Tuning a minibinder against a phage head-tail connector protein

The target is a phage gp6-like head-tail connector protein from Hyphomicrobiales: MASLVTLEFVKAALHIIERDENGVVLDHEDDGLIQGYIDSVEEAVLRYLRRLAVTPPWTAADAPKAVKQAIVLGVASLYDPEAPELLSGLGSSDPKNPLVGLLCMMRKPTVA

The starting design is an 89-residue minibinder: GKRLRLYIFLFIKKKGKDEYEFLRAVVFVMSSDGSKIYDMPVKAKKISKNEVSATVNVDGKEYTENFDLSALSSDPNGEFMIPFSLKVN

Predicted structure:
Amino acid sequence: MASLVTLEFVKAALHIIERDENGVVLDHEDDGLIQGYIDSVEEAVLRYLRRLAVTPPWTAADAPKAVKQAIVLGVASLYDPEAPELLSGLGSSDPKNPLVGLLCMMRKPTVA
Amino acid sequence: GKRLRLYIFLFIKKKGKDEYEFLRAVVFVMSSDGSKIYDMPVKAKKISKNEVSATVNVDGKEYTENFDLSALSSDPNGEFMIPFSLKVN
């Protein structure tokens, strides 16, 4: 499944990376849940940016860094019980929402 | 509570094989009454071939974390962004 961030990238942000004695990243019981959050947040971000139907789509190699930051923060808002809720503020384009702050300048214009 | 997590994005430039320059950090502090974003230089020191210690200063307090750069893997060029988070008391 093509993603704009890797699971490892997000797990590092959540501070849940563990490695064995050879440096190999260990599976986490929440890996499936986190991947589901990644998929959902990527869709919400791309919808906000008006890029859901854009071809060729971004990949993890070429997605803007601000897009990756927004995805991490969105996943954190779903996964970390102490994090503030962020995704509804993206939907309403709340200017105080950090996801809006990261993304608004790259949003494709609407066609009049 | 008063327990917060800082979400940090560390920017690194690859300068050659196993050689990196730490450029800056973007730090997100998020709370119910808004967010604070800091963009700051970072102090860094290479510990070993693939491990670097990086320090950021947020609101007068220093935070240091060790990074395993082997996960930067396949992109031989340009600027990399490493995410991590820290729990704040």
């Amino acid at each position: 499944m093509a993603s704009l961030v890797t699971l490892e990238f997000v797990k590092a942000a959540l501070h849940i990376i563990e490695r064995d004695e050879n440096g190999v990243v260990l599976d986490h019981e929440d890996d499936g849940l986190i991947q589901g959050y990644i998929d959902s947040v990527e869709e919400a971000v791309l919808r906000y940016l008006r890029r859901l139907a854009v071809t060729p789509p971004w990949t993890a190699a070429d997605a803007p860094k601000a897009v990756k930051q927004a995805i991490v923060l969105g996943v954190a808002s779903l996964y970390d019980p102490e994090a503030p809720e962020l995704l509804s503020g993206l939907g309403s384009s709340d200017p105080k929402n950090p996801l809006v702050g990261l993304l608004c300048m790259m949003r494709k214009p609407t066609v009049a | 509570g008063k327990r917060l997590r800082l979400y940090i994005f560390l920017f690194i430039k690859k300068k050659g094989k196993d050689e990196y320059e730490f450029l800056r950090a973007v730090v997100f502090v998020m709370s119910s009454d808004g967010s604070k974003i800091y963009d700051m230089p970072v102090k860094a020191k290479k510990i070993s071939k693939n491990e670097v210690s990086a320090t950021v200063n947020v609101d007068g307090k220093e935070y240091t974390e060790n990074f395993d750069l082997s996960a930067l893997s396949s992109d031989p060029n340009g600027e990399f962004m490493i995410p991590f988070s820290l729990k704040v008391n």

The site is largely helical. Target F9, A13, V72, L73, A76 and L102 offer nonpolar surface, as do loop residues P84 and L86, while target R19, K65 and D80 supply charges. The binder meets them with side chains on its strands. All structures and binding outcomes here are computed, not measured. Each variant is built on the current lead, the best design so far.

Under Y7Q+A71H, predicted binding to the target is far worse. Binder Y7, on the first strand, lies against target L73 and A76 and hydrogen-bonds to D80. With glutamine there, the binder sits differently and only grazes target A13 and H15 at that position. Binder loop residue 71 has no steady contact in either form, so the lost ring is the likelier cause.

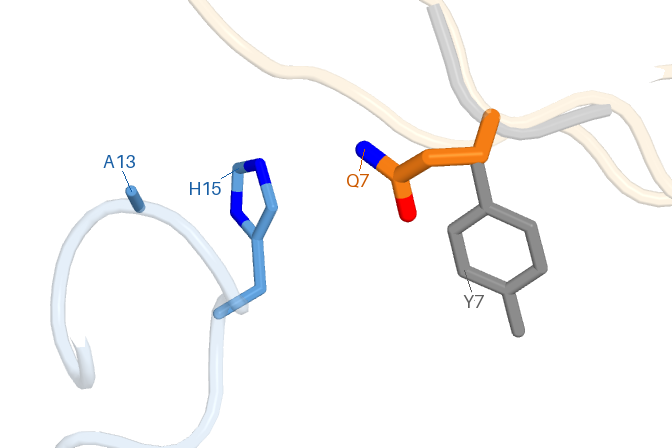
Y7Q near target A13 and H15, with the old binder overlaid on the new pose, the old side chain gray, the new one orange and target residues blue. Dashes in these pictures mark polar contacts in a single prediction; the discussion ignores those that don't recur across predictions.

If F9L+F80V goes ahead, the starting design is expected to remain much the better binder. Binder F9, also on the first strand, rests on target Q69 and V72, whereas binder F80 only brushes target K65. The variant cannot be placed reliably on the target. Leucine may be too small to replace the ring at position 9, though neither substitution is isolated.

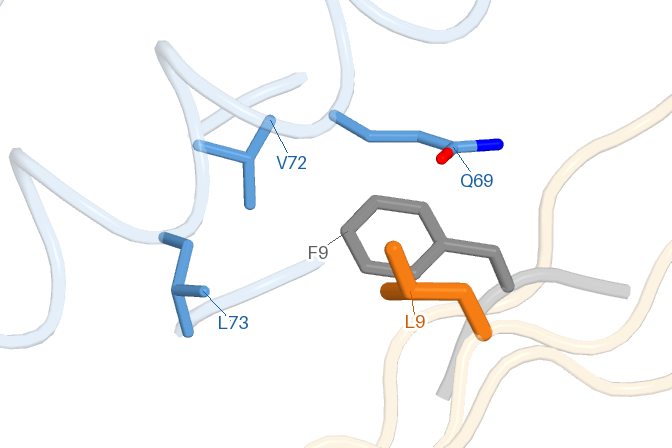
Binder F9L with target Q69, V72 and L73.

The M30I+S74K variant is predicted to be a stronger binder than the starting design. On the second strand, binder I30 keeps methionine's contacts with target L73, P84 and L86 and adds P98, suggesting that a branched side chain suits this nonpolar patch. Binder position 74 gains a backbone hydrogen bond to target K68, and binder F9 and F28 pack more widely. Both substitutions carry forward as the current lead.

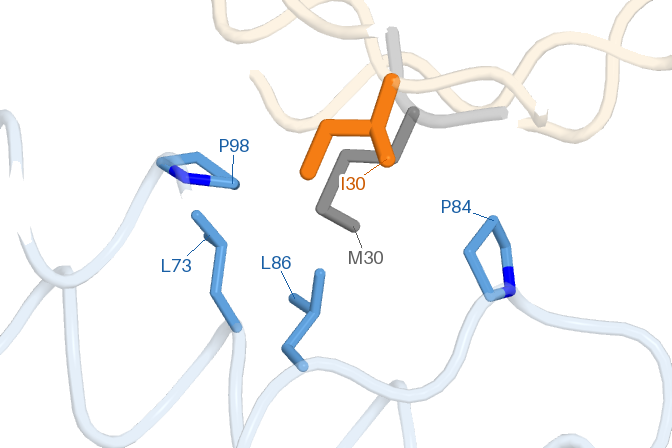
M30I among target L73, P84, L86 and P98.

With F11Q+S73F, the modelled binder may well hold the target far less avidly. On the seventh strand, binder F73 trades serine's hydrogen bond to target K68 for packing across V5, T6, F9, A60 and K68. Binder F11 had leaned on target K65, which glutamine hardly reaches. That loss may outweigh the new packing, or the ring at 73 may fit awkwardly.

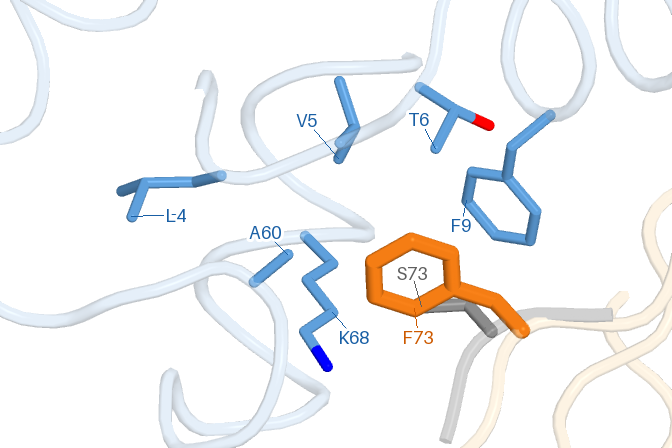
S73F with target L4, V5, T6, F9, A60 and K68.

Carrying D75P+F84D, the computed complex appears far less stable than the current lead's. Binder D75 loses its salt bridge to target K65, and position 84 no longer touches target H15. The binder shifts, also giving up contacts with target R19, F9 and K68. Proline removes a charge and a backbone hydrogen-bond donor, so it could disturb the seventh strand as well.

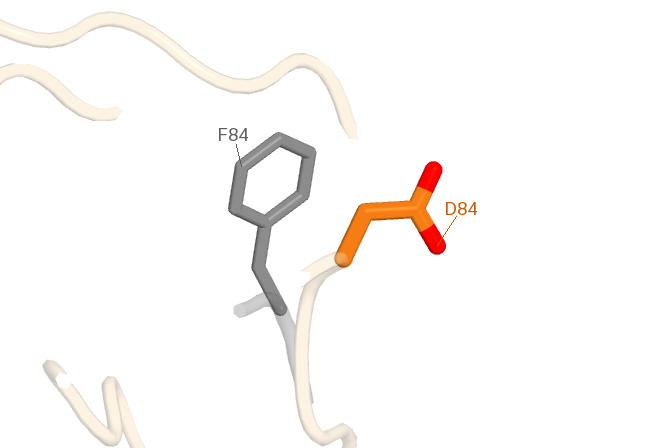
F84D, with the old binder overlaid on the new pose.

Under P76K+P83L, binding is predicted to fall sharply. Binder P83, on the eighth strand, nestles against target F9, A12 and A13; leucine meets A13 and V72 instead. In a binder loop, K76 loses proline's contact with target D62. Binder F9, F28 and I30 each shed some packing, as if a bulkier residue at 83 held the surfaces apart.

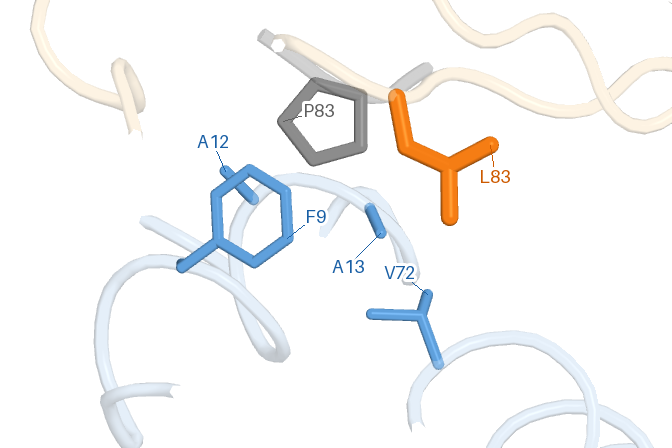
P83L with target F9, A12, A13 and V72.

If F9S+P83D is applied, the current lead is predicted to stay far ahead. Binder F9 and P83 together cover target F9, A12, A13, Q69, V72 and L73. Their replacements yield no dependable binding arrangement, plausibly because a small polar group and a charge are poor partners for mostly hydrophobic surface.

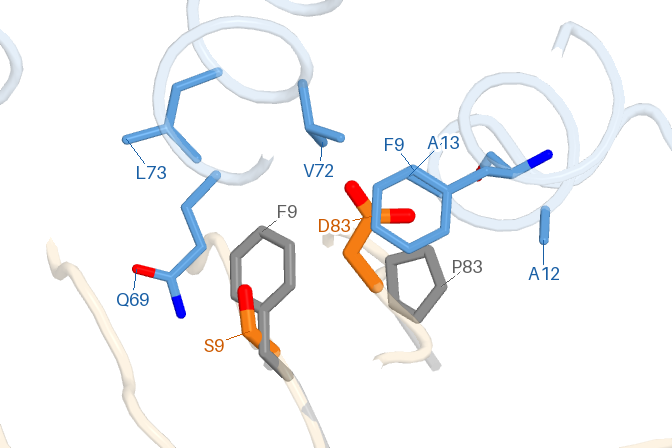
F9S+P83D overlaid on the earlier pose, with target F9, A12, A13, Q69, V72 and L73.

The R24E+P83Y variant is computed to be a much weaker binder than the current lead. Binder R24, on the second strand, sits near the similarly positive target K65, so glutamate could in principle relieve repulsion. Yet no trustworthy complex emerges. Tyrosine may be too large for proline's place beside target A12 and A13, masking any benefit.

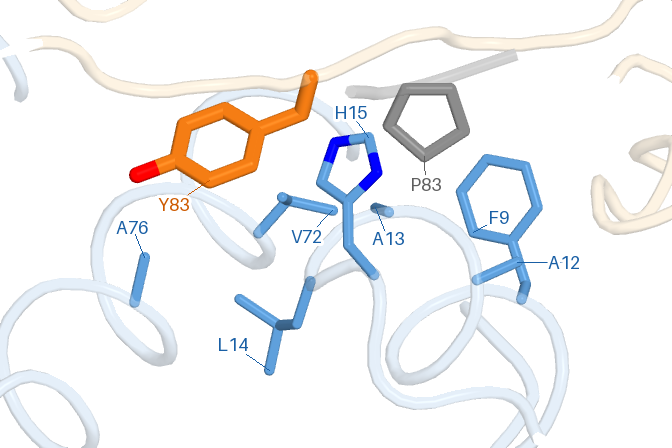
P83Y with target residues including F9, A12, A13 and V72.

With N50H+A71L, the binder is expected to bind less avidly. Both are binder loop positions. H50 loses asparagine's contact with target R19, while L71 settles against target A12, which alanine only skimmed. Contacts with target E82 appear and others with L73 and D62 vanish, leaving no clear single cause.

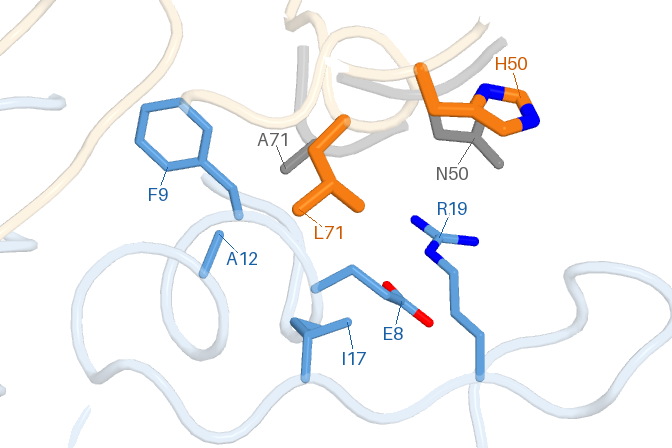
N50H+A71L with target E8, F9, A12, I17 and R19.

Carrying F9L+L72F, the modelled complex looks much less stable. Binder L72, in a loop, makes only glancing contact with target F9, while the binder's own F9 spans target F9, Q69, V72 and L73. No reliable placement is found. Both variants containing F9L behave this way, which points toward a need for the ring.

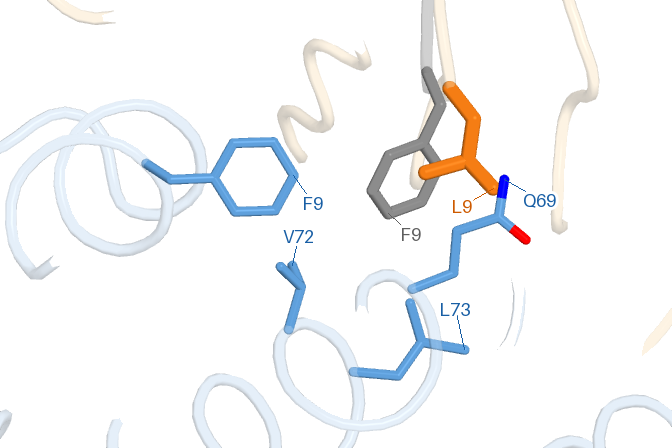
Binder F9L overlaid on the earlier pose, with target F9, Q69, V72 and L73.

Under P83A+S85V, computed binding is far worse. Alanine scarcely reaches the target F9, A12 and A13 surface that binder P83 covered. Binder V85 makes backbone hydrogen bonds with target A13 and H15 but lacks serine's hydroxyl. The binder slides, and its D68 loses a salt bridge to target R19. Shrinking position 83 seems no more welcome than enlarging it.

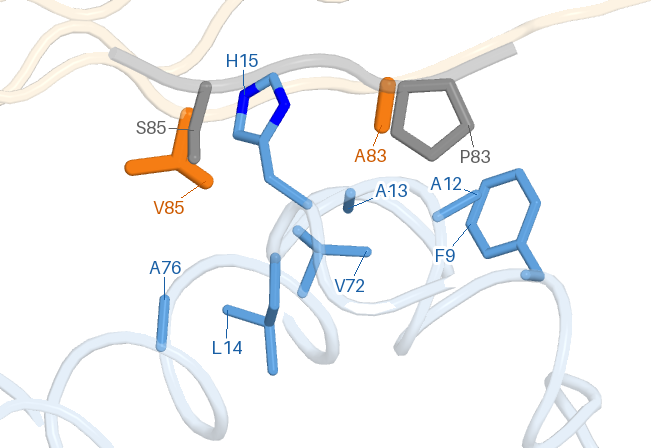
P83A+S85V with target residues including F9, A12, A13 and H15.

If N50W+P83Y goes ahead, the current lead is expected to be the better binder by a wide margin. Binder W50 still touches target R19, but Y83 exchanges target F9 and A12 for V72 and A76. Binder F9, F28 and I30 lose the same contacts as in the P83L variant, again suggesting that proline's compact shape matters.

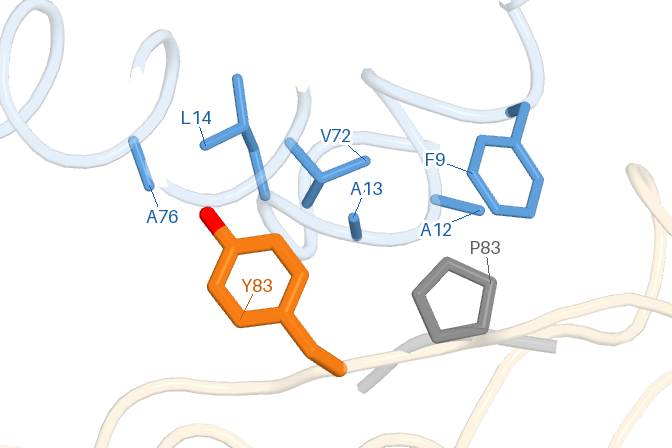
P83Y with target F9, A12, A13, L14, V72 and A76.

The F9Y+R24G variant is predicted to bind far more weakly than the current lead. Glycine removes the binder's positive charge near target K65, but the variant has no convincing position on the target, so its contacts cannot explain the result. Tyrosine's hydroxyl may be costly to bury near target V72 and L73, and glycine may loosen the second strand.

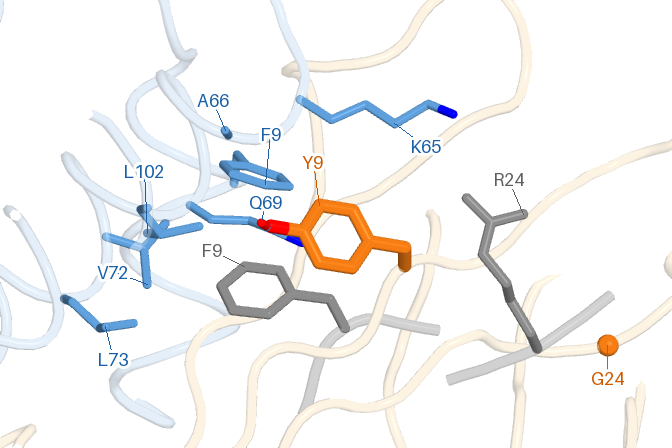
F9Y+R24G overlaid on the earlier pose, with target residues including F9, K65, Q69, V72 and L73.

With K74E+F84S, the modelled binder may well bind more avidly. Binder S84 hydrogen-bonds to target H15, where phenylalanine simply packed. Binder E74 keeps the backbone bond to target K68, and its negative charge may suit that lysine's neighborhood. Either could explain the gain, which comes despite a lost salt bridge between binder K87 and target E82. This variant becomes the current lead.

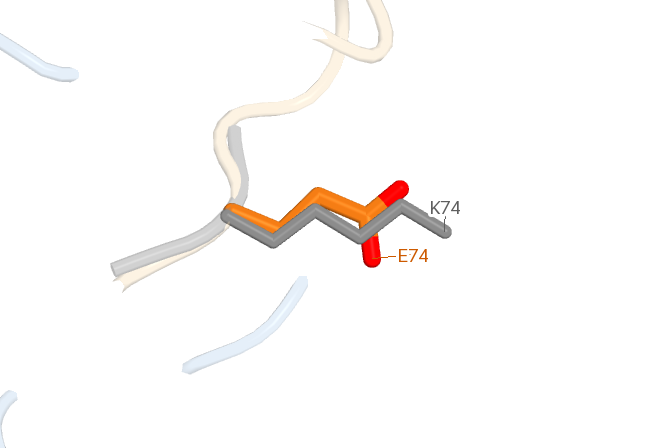
K74E on the binder.

Carrying R5H+S73M, the predicted complex appears more stable than the current lead's. On the first strand, binder H5 replaces arginine's salt bridges to target D80 and E82 with a hydrogen bond to the E82 backbone and packing along E82, A83 and P84. Binder K87 regains its salt bridge. Binder M73 covers target V5, T6, F9, A60 and K68, just as F73 did, so that earlier variant may have suffered from F11Q or from a less adaptable side chain. Both substitutions are kept.

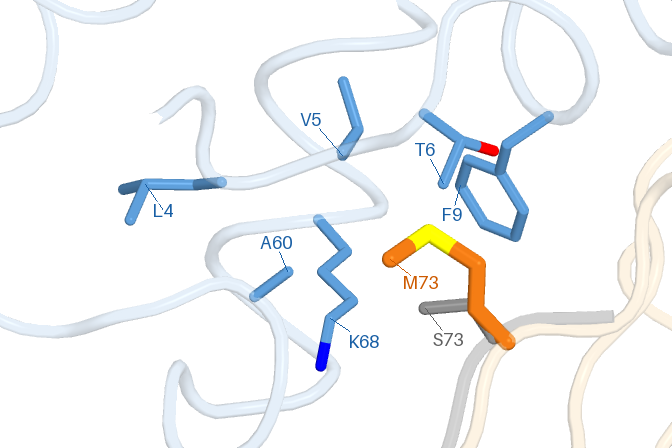
S73M with target L4, V5, T6, F9, A60 and K68.

Under G34D+S35T, predicted binding is essentially unaffected. On the third strand, binder T35 rests on target P98 as serine did, and position 34 makes no lasting contact either way. Contacts elsewhere are both gained and lost, and the current lead stays.

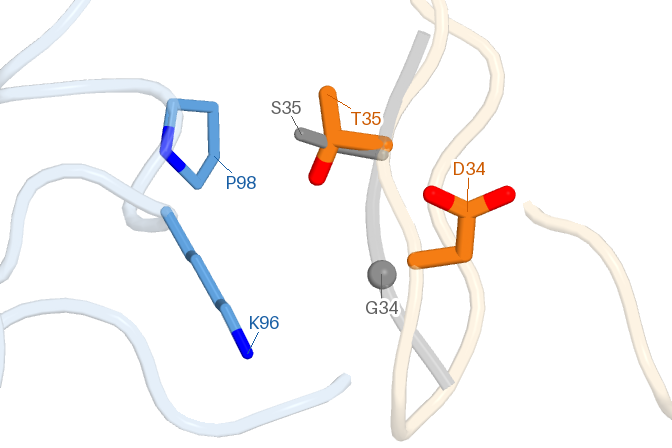
G34D+S35T with target K96 and P98.

The best design combines R5H+M30I+S73M+S74E+F84S. Its interface is confidently modelled, and it is predicted to bind far better than the start: GKRLHLYIFLFIKKKGKDEYEFLRAVVFVISSDGSKIYDMPVKAKKISKNEVSATVNVDGKEYTENFDLSALMEDPNGEFMIPSSLKVN

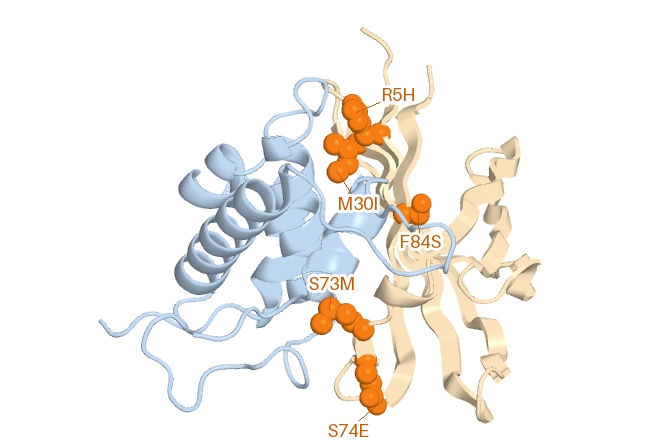
The final complex, with the target pale blue, the binder pale orange and side chains that differ from the start as orange spheres.

The predictions favor a closely fitted hydrophobic core against this target's helices. That means aromatic rings at binder Y7, F9 and F28 around target L73, F11 against target K65, and a compact proline at 83 against target F9, A12 and A13. Branched I30 and flexible M73 extend the binder's packing. Because substitutions came in pairs, these individual roles remain inferences.

Around that core, the favored binder offers small hydrogen-bonding side chains at S84 and S85 for target H15 and A13, and histidine at 5 along the target's E82 loop. Its acidic D68 pairs with target R19, and its D75 and E79 with target K65. The predictions argue against replacing binder F9 or P83, even conservatively, against glutamine at 7 or 11, and against combining proline at 75 with aspartate at 84.